The target was DNA-directed RNA polymerases I, II, and III subunit RPABC3, from Spermatophyta.

Target sequence: MSNIVLFEDIFVVEKIDPDGKKFDKVSRIEAHSQNCDMYMLLDVNSELYPMRVGDKFTMALAHTLNLDGTPDTGYYTPGARKTLADKYEYIMHGKLFKIGDEGSGKSLKAEIYVSYGGLLMMLKGDPSYVSHFELDQRLFLLMRKL

Starting minibinder sequence: VYDRDHAVSVLKEARDRGITEESEFVRLLQENGYERGIGIIFWDLIQAGNSPEDAADELLGLLN

The predicted pose of the binder on its target:
Amino acid sequence: MSNIVLFEDIFVVEKIDPDGKKFDKVSRIEAHSQNCDMYMLLDVNSELYPMRVGDKFTMALAHTLNLDGTPDTGYYTPGARKTLADKYEYIMHGKLFKIGDEGSGKSLKAEIYVSYGGLLMMLKGDPSYVSHFELDQRLFLLMRKL
Amino acid sequence: VYDRDHAVSVLKEARDRGITEESEFVRLLQENGYERGIGIIFWDLIQAGNSPEDAADELLGLLN
Repeated sequence: MSNIVLFEDIFVVEKIDPDGKKFDKVSRIEAHSQNCDMYMLLDVNSELYPMRVGDKFTMALAHTLNLDGTPDTGYYTPGARKTLADKYEYIMHGKLFKIGDEGSGKSLKAEIYVSYGGLLMMLKGDPSYVSHFELDQRLFLLMRKL
Repeated sequence: VYDRDHAVSVLKEARDRGITEESEFVRLLQENGYERGIGIIFWDLIQAGNSPEDAADELLGLLN
């Protein structure tokens, strides 16, 4: 059984639109994870998934929605079988477009940047949690409020 | 770290040249110091209807 979830933690929203709101239907959230100490900036469709400071949510990154680990074909048959999406409330599909780092030595942080159809994410933290991601990798972002 | 005004000027250059192909747009961005992936995201933002100023603010606000 392959591990389709590449990253998962519980995040808390600390700020919303820290640089000011530019679009009515999109919010940029600033959030911090509870177990892995990750920092995230993430654009969300606030019409579909309203976010508030203090909200807790599980966020996962996966390479496929198929629970058996097979590639996502883009076809869905209602009622045929369960997917990873059944466990979450908000899903975006995107592509990793940049890998970076910050600091040096024991303070080194790794950064990944993903675009979900123009909604952007930056995820930063200990390299051990993000070192296995690759440029041009396709990812699903999955969120569920607690 | 990226310069917002420089990015805006390059995006306006692409518009002024009438660039309609992603590959040509991304090449212009790469010639001006932007990684291929960043060029592709700028292309996507412009194609979605963002002004050069808004595209630069959205992407560079996250990168910087």

All structures and binding outcomes described here were predicted by computation, and none was measured in an assay.

## Trial 1: G61V and L62W

The variant carrying G61V and L62W showed a large loss of predicted affinity. On binder helix 4, L62 had nestled against target R28, Y113, L120, M121 and M122, while G61 only grazed target D19 and R28. The variant could not be placed reliably. Tryptophan may have overfilled the leucine's site, although the swaps were not separated.

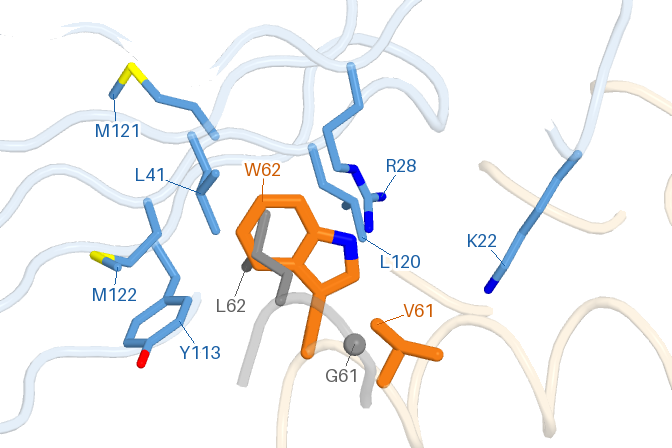
L62W and G61V near target R28, Y113 and L120, with old side chains gray, new ones orange and target residues blue. Throughout, dashed lines are the polar contacts of just the one model drawn; the description keeps to bonds found in a majority of the models.

## Trial 2: L62Y

For binding to the target, L62Y was predicted to be very harmful. The leucine's snug packing gave way to an uncertain complex, suggesting that a rigid ring with a polar tip suited this largely hydrophobic patch poorly.

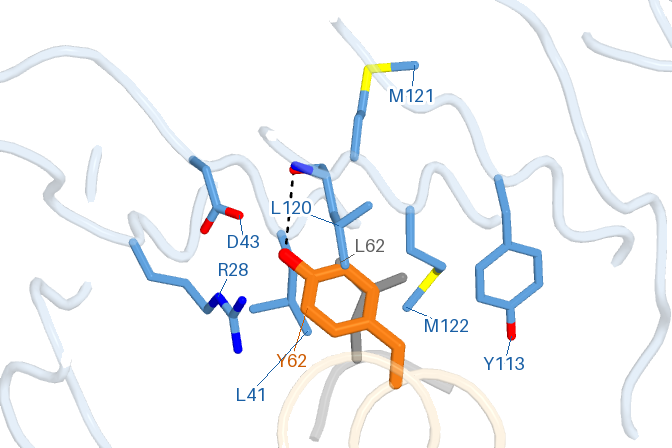
L62Y among target R28, Y113, L120 and M122.

## Trial 3: R36Y

Where R36Y was made, the binder's computed affinity fell steeply. R36, on binder helix 3, had formed a salt bridge with target D136. Neutral tyrosine cannot supply that charge pairing, which may explain why no dependable binding mode emerged.

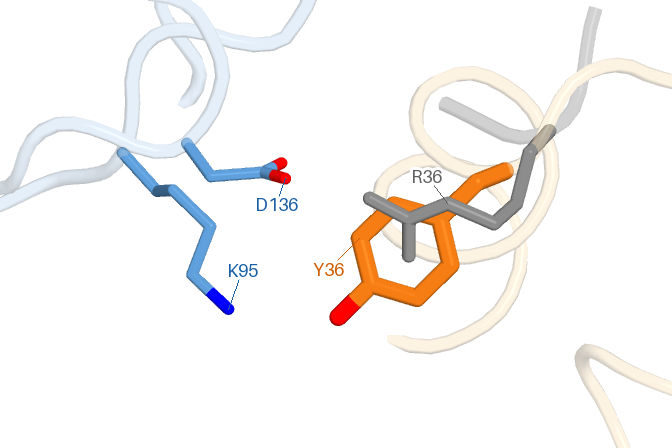
R36Y beside target K95 and D136.

## Trial 4: D57N and L63S

Predicted binding with D57N and L63S worsened greatly, leaving the binder's placement unresolved. Binder L63 had rested against target K98 and Y113, whereas D57 merely brushed target K22. Losing the leucine's nonpolar surface seemed the likelier cause, but neither swap was tested alone.

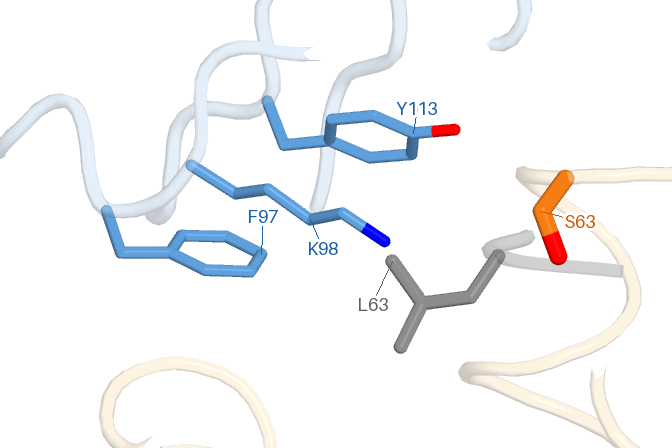
L63S near target F97, K98 and Y113.

## Trial 5: R36K

The model suggested that R36K left affinity lower than before, with no trustworthy arrangement of the complex. Lysine kept the positive charge, so the bridge to target D136 probably also depended on arginine's reach or its forked hydrogen-bonding group.

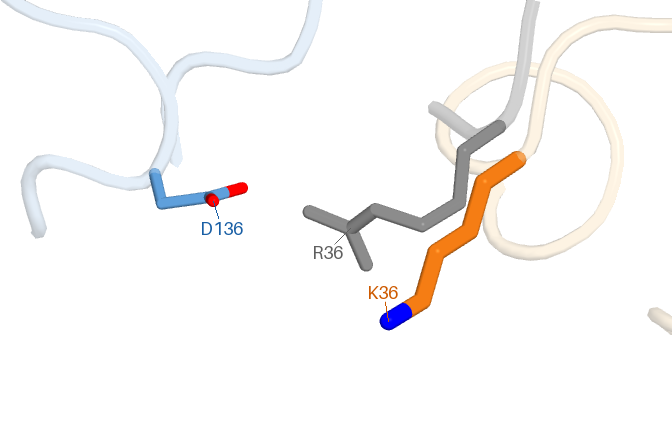
R36K opposite target D136.

## Trial 6: E58M

The E58M variant gained predicted affinity and replaced the starting design as the current lead. Binder E58 had made a backbone hydrogen bond to target R28 but held its negative charge near target D43. Methionine kept the bond and packed against target F23, plausibly trading repulsion for hydrophobic contact. Binder I38 and L45 also met target F97 and G118, respectively, although binder R4 approached the similarly charged target K21.

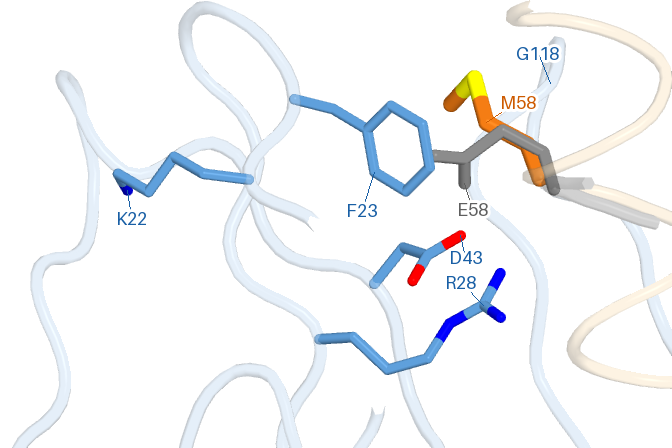
E58M near target F23, R28 and D43.

## Trial 7: L62S

L62S was predicted to harm binding severely. In the current lead, L62 lay against target R28, L41, Y113, L120 and M122, but the serine variant found no convincing fit. A small polar side chain presumably left that surface uncovered.

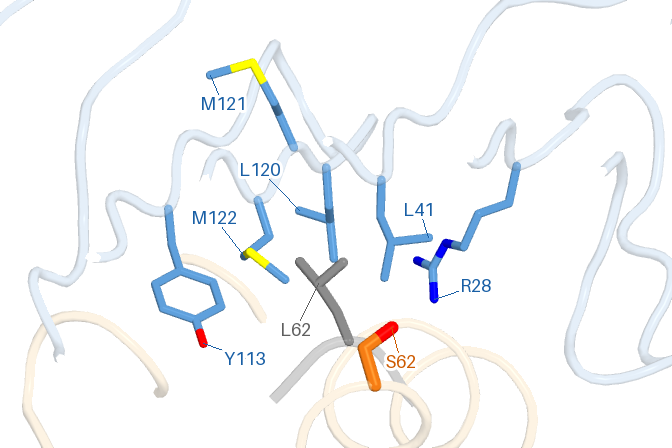
L62S laid onto the earlier design's pose, with target L41, Y113 and L120.

## Trial 8: I38A and L62G

Where I38A and L62G were introduced, modelled affinity dropped sharply and the complex became ill defined. Alanine shortened a binder side chain that had touched target F97, and glycine removed the one that had covered target L120 and its neighbours. Either loss, or glycine's tendency to loosen helices, could have contributed.

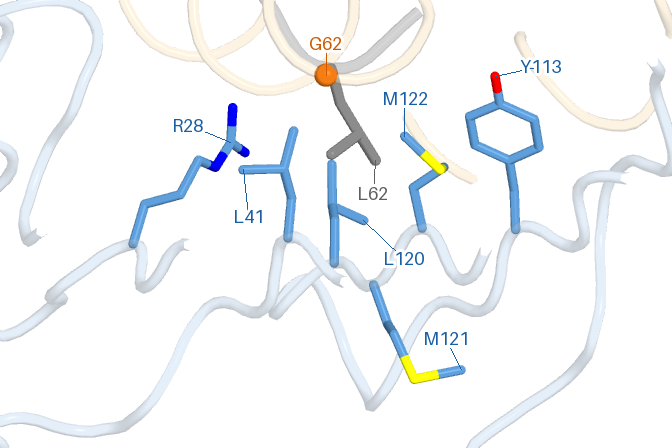
L62G superimposed on the earlier design's pose, with target Y113, L120 and M122.

## Trial 9: D44P

Computed binding with D44P deteriorated greatly. Binder D44 had no persistent target partner and the variant had no reliable placement, so contacts did not explain the result. Proline, which lacks a backbone amide hydrogen, may have distorted helix 3.

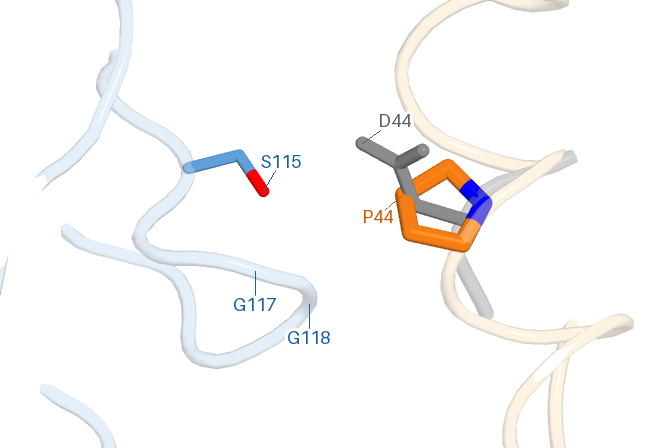
D44P laid onto the earlier design's pose, near target S115, G117 and G118.

## Trial 10: M58R

The model indicated that M58R left affinity about where it was, and M58 was retained. Like methionine, arginine touched target F23 and made the backbone hydrogen bond to R28. It added packing with target V26, a salt bridge with D43 and a hydrogen bond to the G118 backbone. The cost of partly burying a flexible, charged group may have offset these additions.

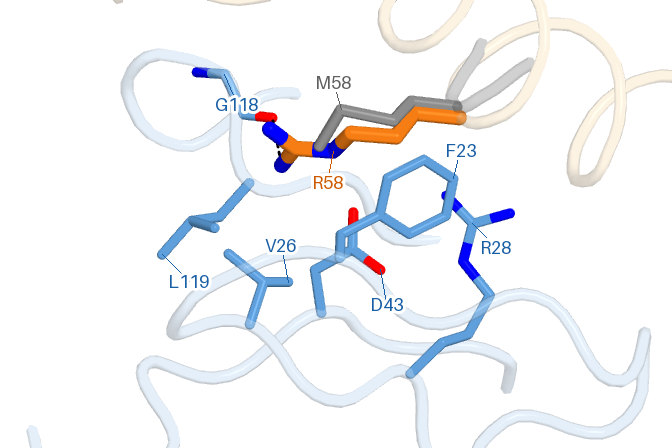
M58R among target F23, V26, D43 and G118.

## Trial 11: L62W

The L62W variant suffered a large predicted loss of affinity. No credible complex replaced the one in which leucine had covered target L41, Y113 and L120. Tryptophan was thus damaging without G61V, consistent with a site too confined for its double ring.

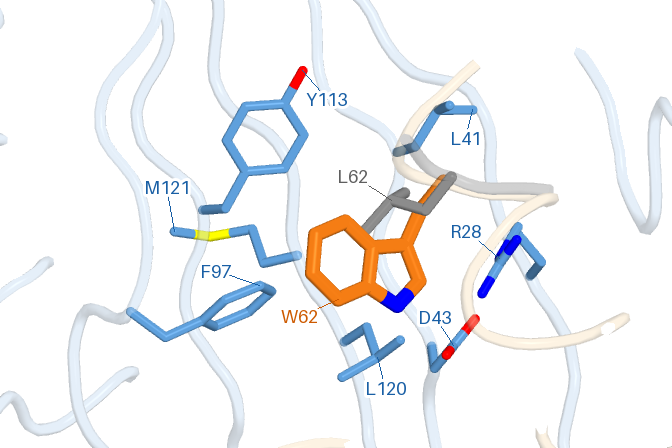
L62W superimposed on the earlier design's pose, with target L41, Y113 and L120.

## Trial 12: I41H

For binding to the target, I41H was computed to be strongly detrimental. I41, on binder helix 3, had sat against target F97 and S115, whereas the histidine variant could not be positioned with confidence. Its ring may have been too wide or too polar.

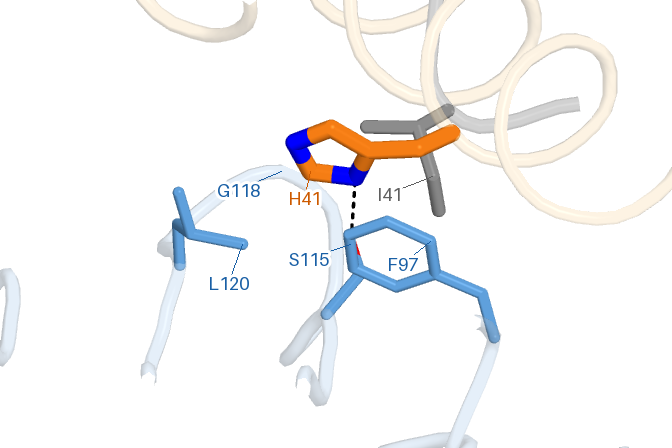
I41H facing target F97 and S115.

## Trial 13: I41F

Where I41F was made, expected affinity fell far below that of the current lead, and the binding mode was again uncertain. Since phenylalanine is hydrophobic, crowding against target F97 and S115 accounted for both ring swaps better than polarity did.

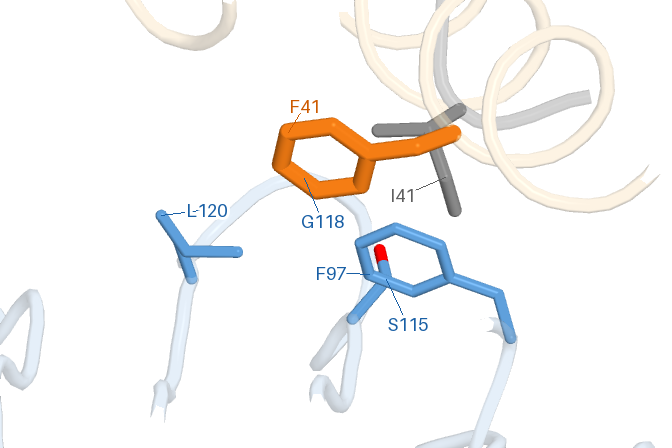
I41F near target F97, S115 and L120.

## Trial 14: I40E and L62M

Predicted binding with I40E and L62M improved greatly, and both swaps entered the current lead. Binder I40 had lacked a lasting contact, but E40 formed a salt bridge with target K95. Binder M62 kept the leucine's partners and also reached target M121, perhaps because an unbranched chain could follow the surface more closely. Neither swap could be credited alone.

Elsewhere, binder D44, M58 and L63 gained contact with target G117, V26 and F97, respectively. Binder E35 and L63 lost their interactions with target K98, and L59 moved off target F97.

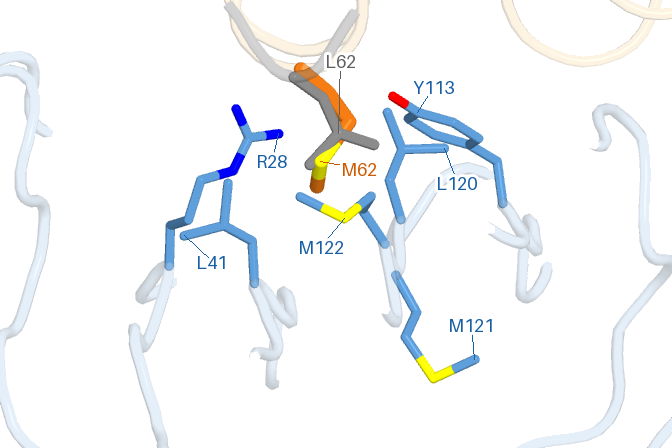
L62M among target Y113, L120, M121 and M122.

## Trial 15: M58R and M62L

The model suggested that M58R with M62L lowered affinity. Binder R58 again engaged target D43 and the G118 backbone but lacked methionine's contact with V26, while L62 no longer reached target M121. Because M58R alone had been roughly neutral, the loss pointed toward a preference for methionine at position 62, though the backgrounds differed.

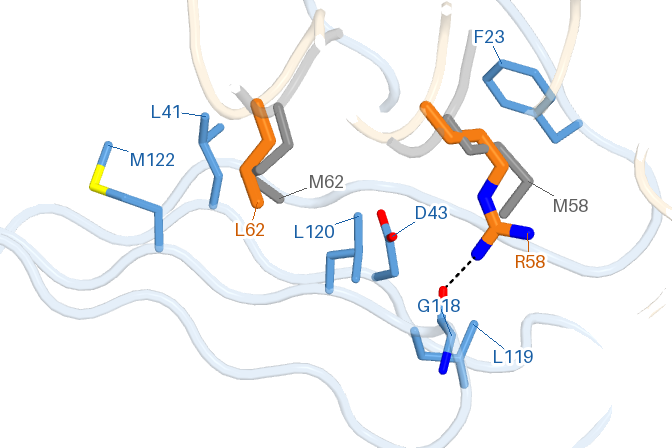
M62L and M58R near target F23, D43, L120 and M122.

## Trial 16: I41A

The I41A variant brought a large gain in predicted affinity and became the current lead. Isoleucine had contacted target F97, S115 and L120, while alanine touched only F97. Binder D44 now hydrogen-bonded to target S115, and E35 regained its bridge with target K98, suggesting that less bulk let helix 3 settle better. The gain came despite binder E40 nearing the acidic target D136, and binder M58 and L63 parting from target V26 and F97, respectively.

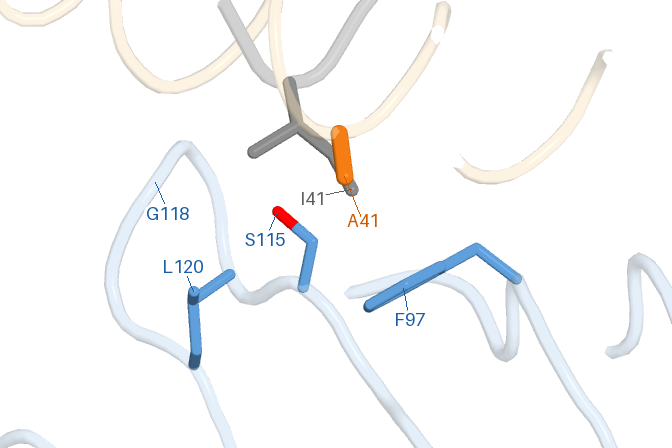
I41A beside target F97, S115 and L120.

## Trial 17: A41V and D54W

Together, A41V and D54W were predicted to be harmful to binding. Binder V41 touched target S115 as well as F97, and W54 packed against target F23, which aspartate had only skimmed. However, binder D44 lost its interactions with target S115 and G117. Renewed crowding at position 41 would fit the earlier swaps there, but an effect of D54W could not be excluded.

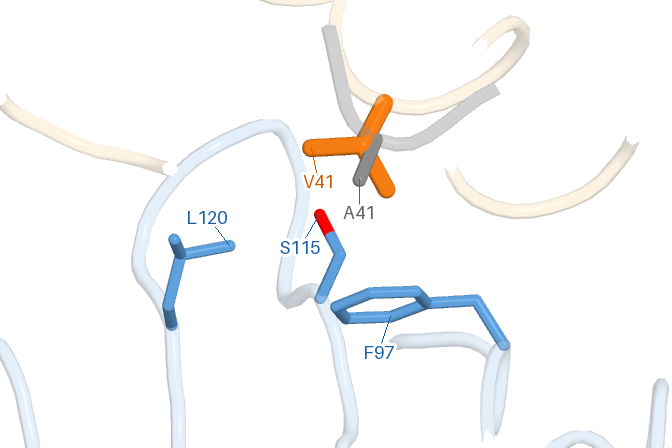
A41V facing target F97, S115 and L120.

## Trial 18: G61W

Where G61W was made, computed affinity was essentially preserved, and the current lead kept its glycine. Binder G61 had scarcely reached target D19 and R28, whereas tryptophan spread over both, along with P18 and L41. Binder L45 gained contact with target L120, but M62 lost contact with target R28, so the new packing may partly have displaced the old.

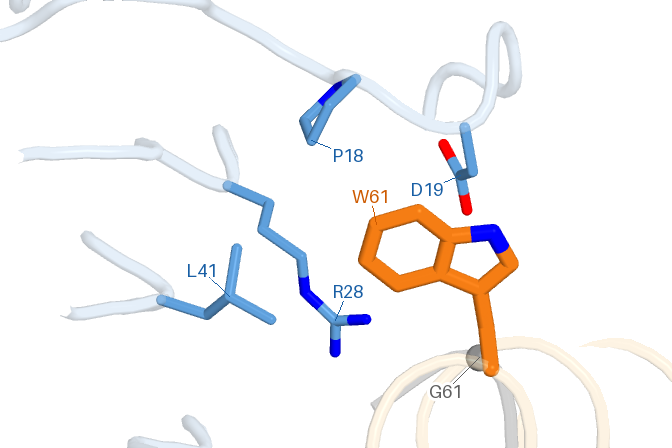
G61W beside target P18, D19, R28 and L41.

## Trial 19: G37S and M62F

Modelled binding with G37S and M62F worsened. Binder G37 had only glanced off target F97, while serine packed against it and hydrogen-bonded to its backbone. Binder F62 kept all of methionine's partners, but E35 lost its bridge to target K98. Either the rigid ring or the added bulk at position 37 may have shifted the binder.

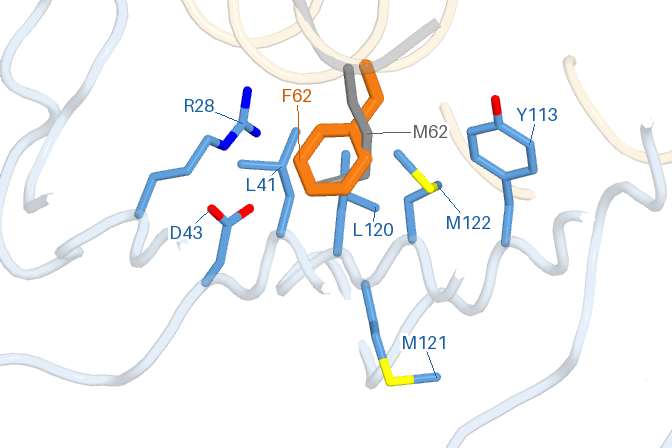
M62F among target R28, Y113, L120 and M122.

## What the target wants from a binder

The best design was that of trial 16, which carried I40E, I41A, E58M and L62M. It was predicted to bind far better than the starting design, through a confidently modelled interface.

Final sequence: VYDRDHAVSVLKEARDRGITEESEFVRLLQENGYERGIGEAFWDLIQAGNSPEDAADMLLGMLN

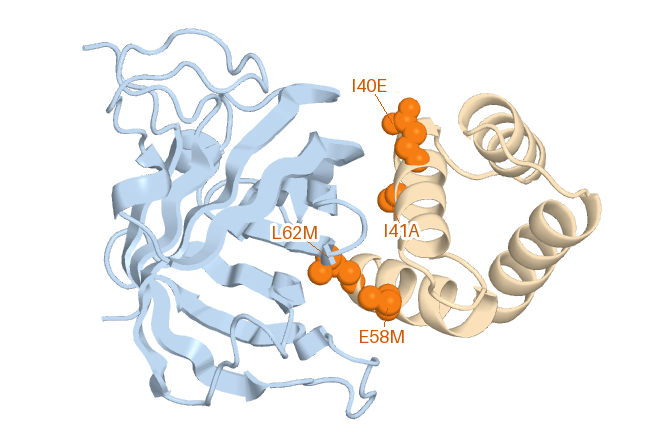
The final complex, with the target pale blue, the binder pale orange and side chains that differ from the start as orange spheres.

On binder helix 4, the predictions favored medium-sized hydrophobic side chains. These included methionine at 62 over target L41, Y113, L120 and M122, leucine at 59 against target F97 and L120, and leucine at 63 against target K98 and Y113. Position 58, near target F23 and D43, accepted methionine or arginine in preference to glutamate.

On binder helix 3, they favored a small residue at 41, facing target F97, with polar partners around it. Binder R36 paired with target D136, E35 with target K98 and D44 with target S115, while E40, never tested alone, paired with target K95. The predictions argued against rings at 41, aromatic or very small residues at 62, lysine or tyrosine at 36, and proline at 44. Additional contacts alone did not ensure better predicted binding.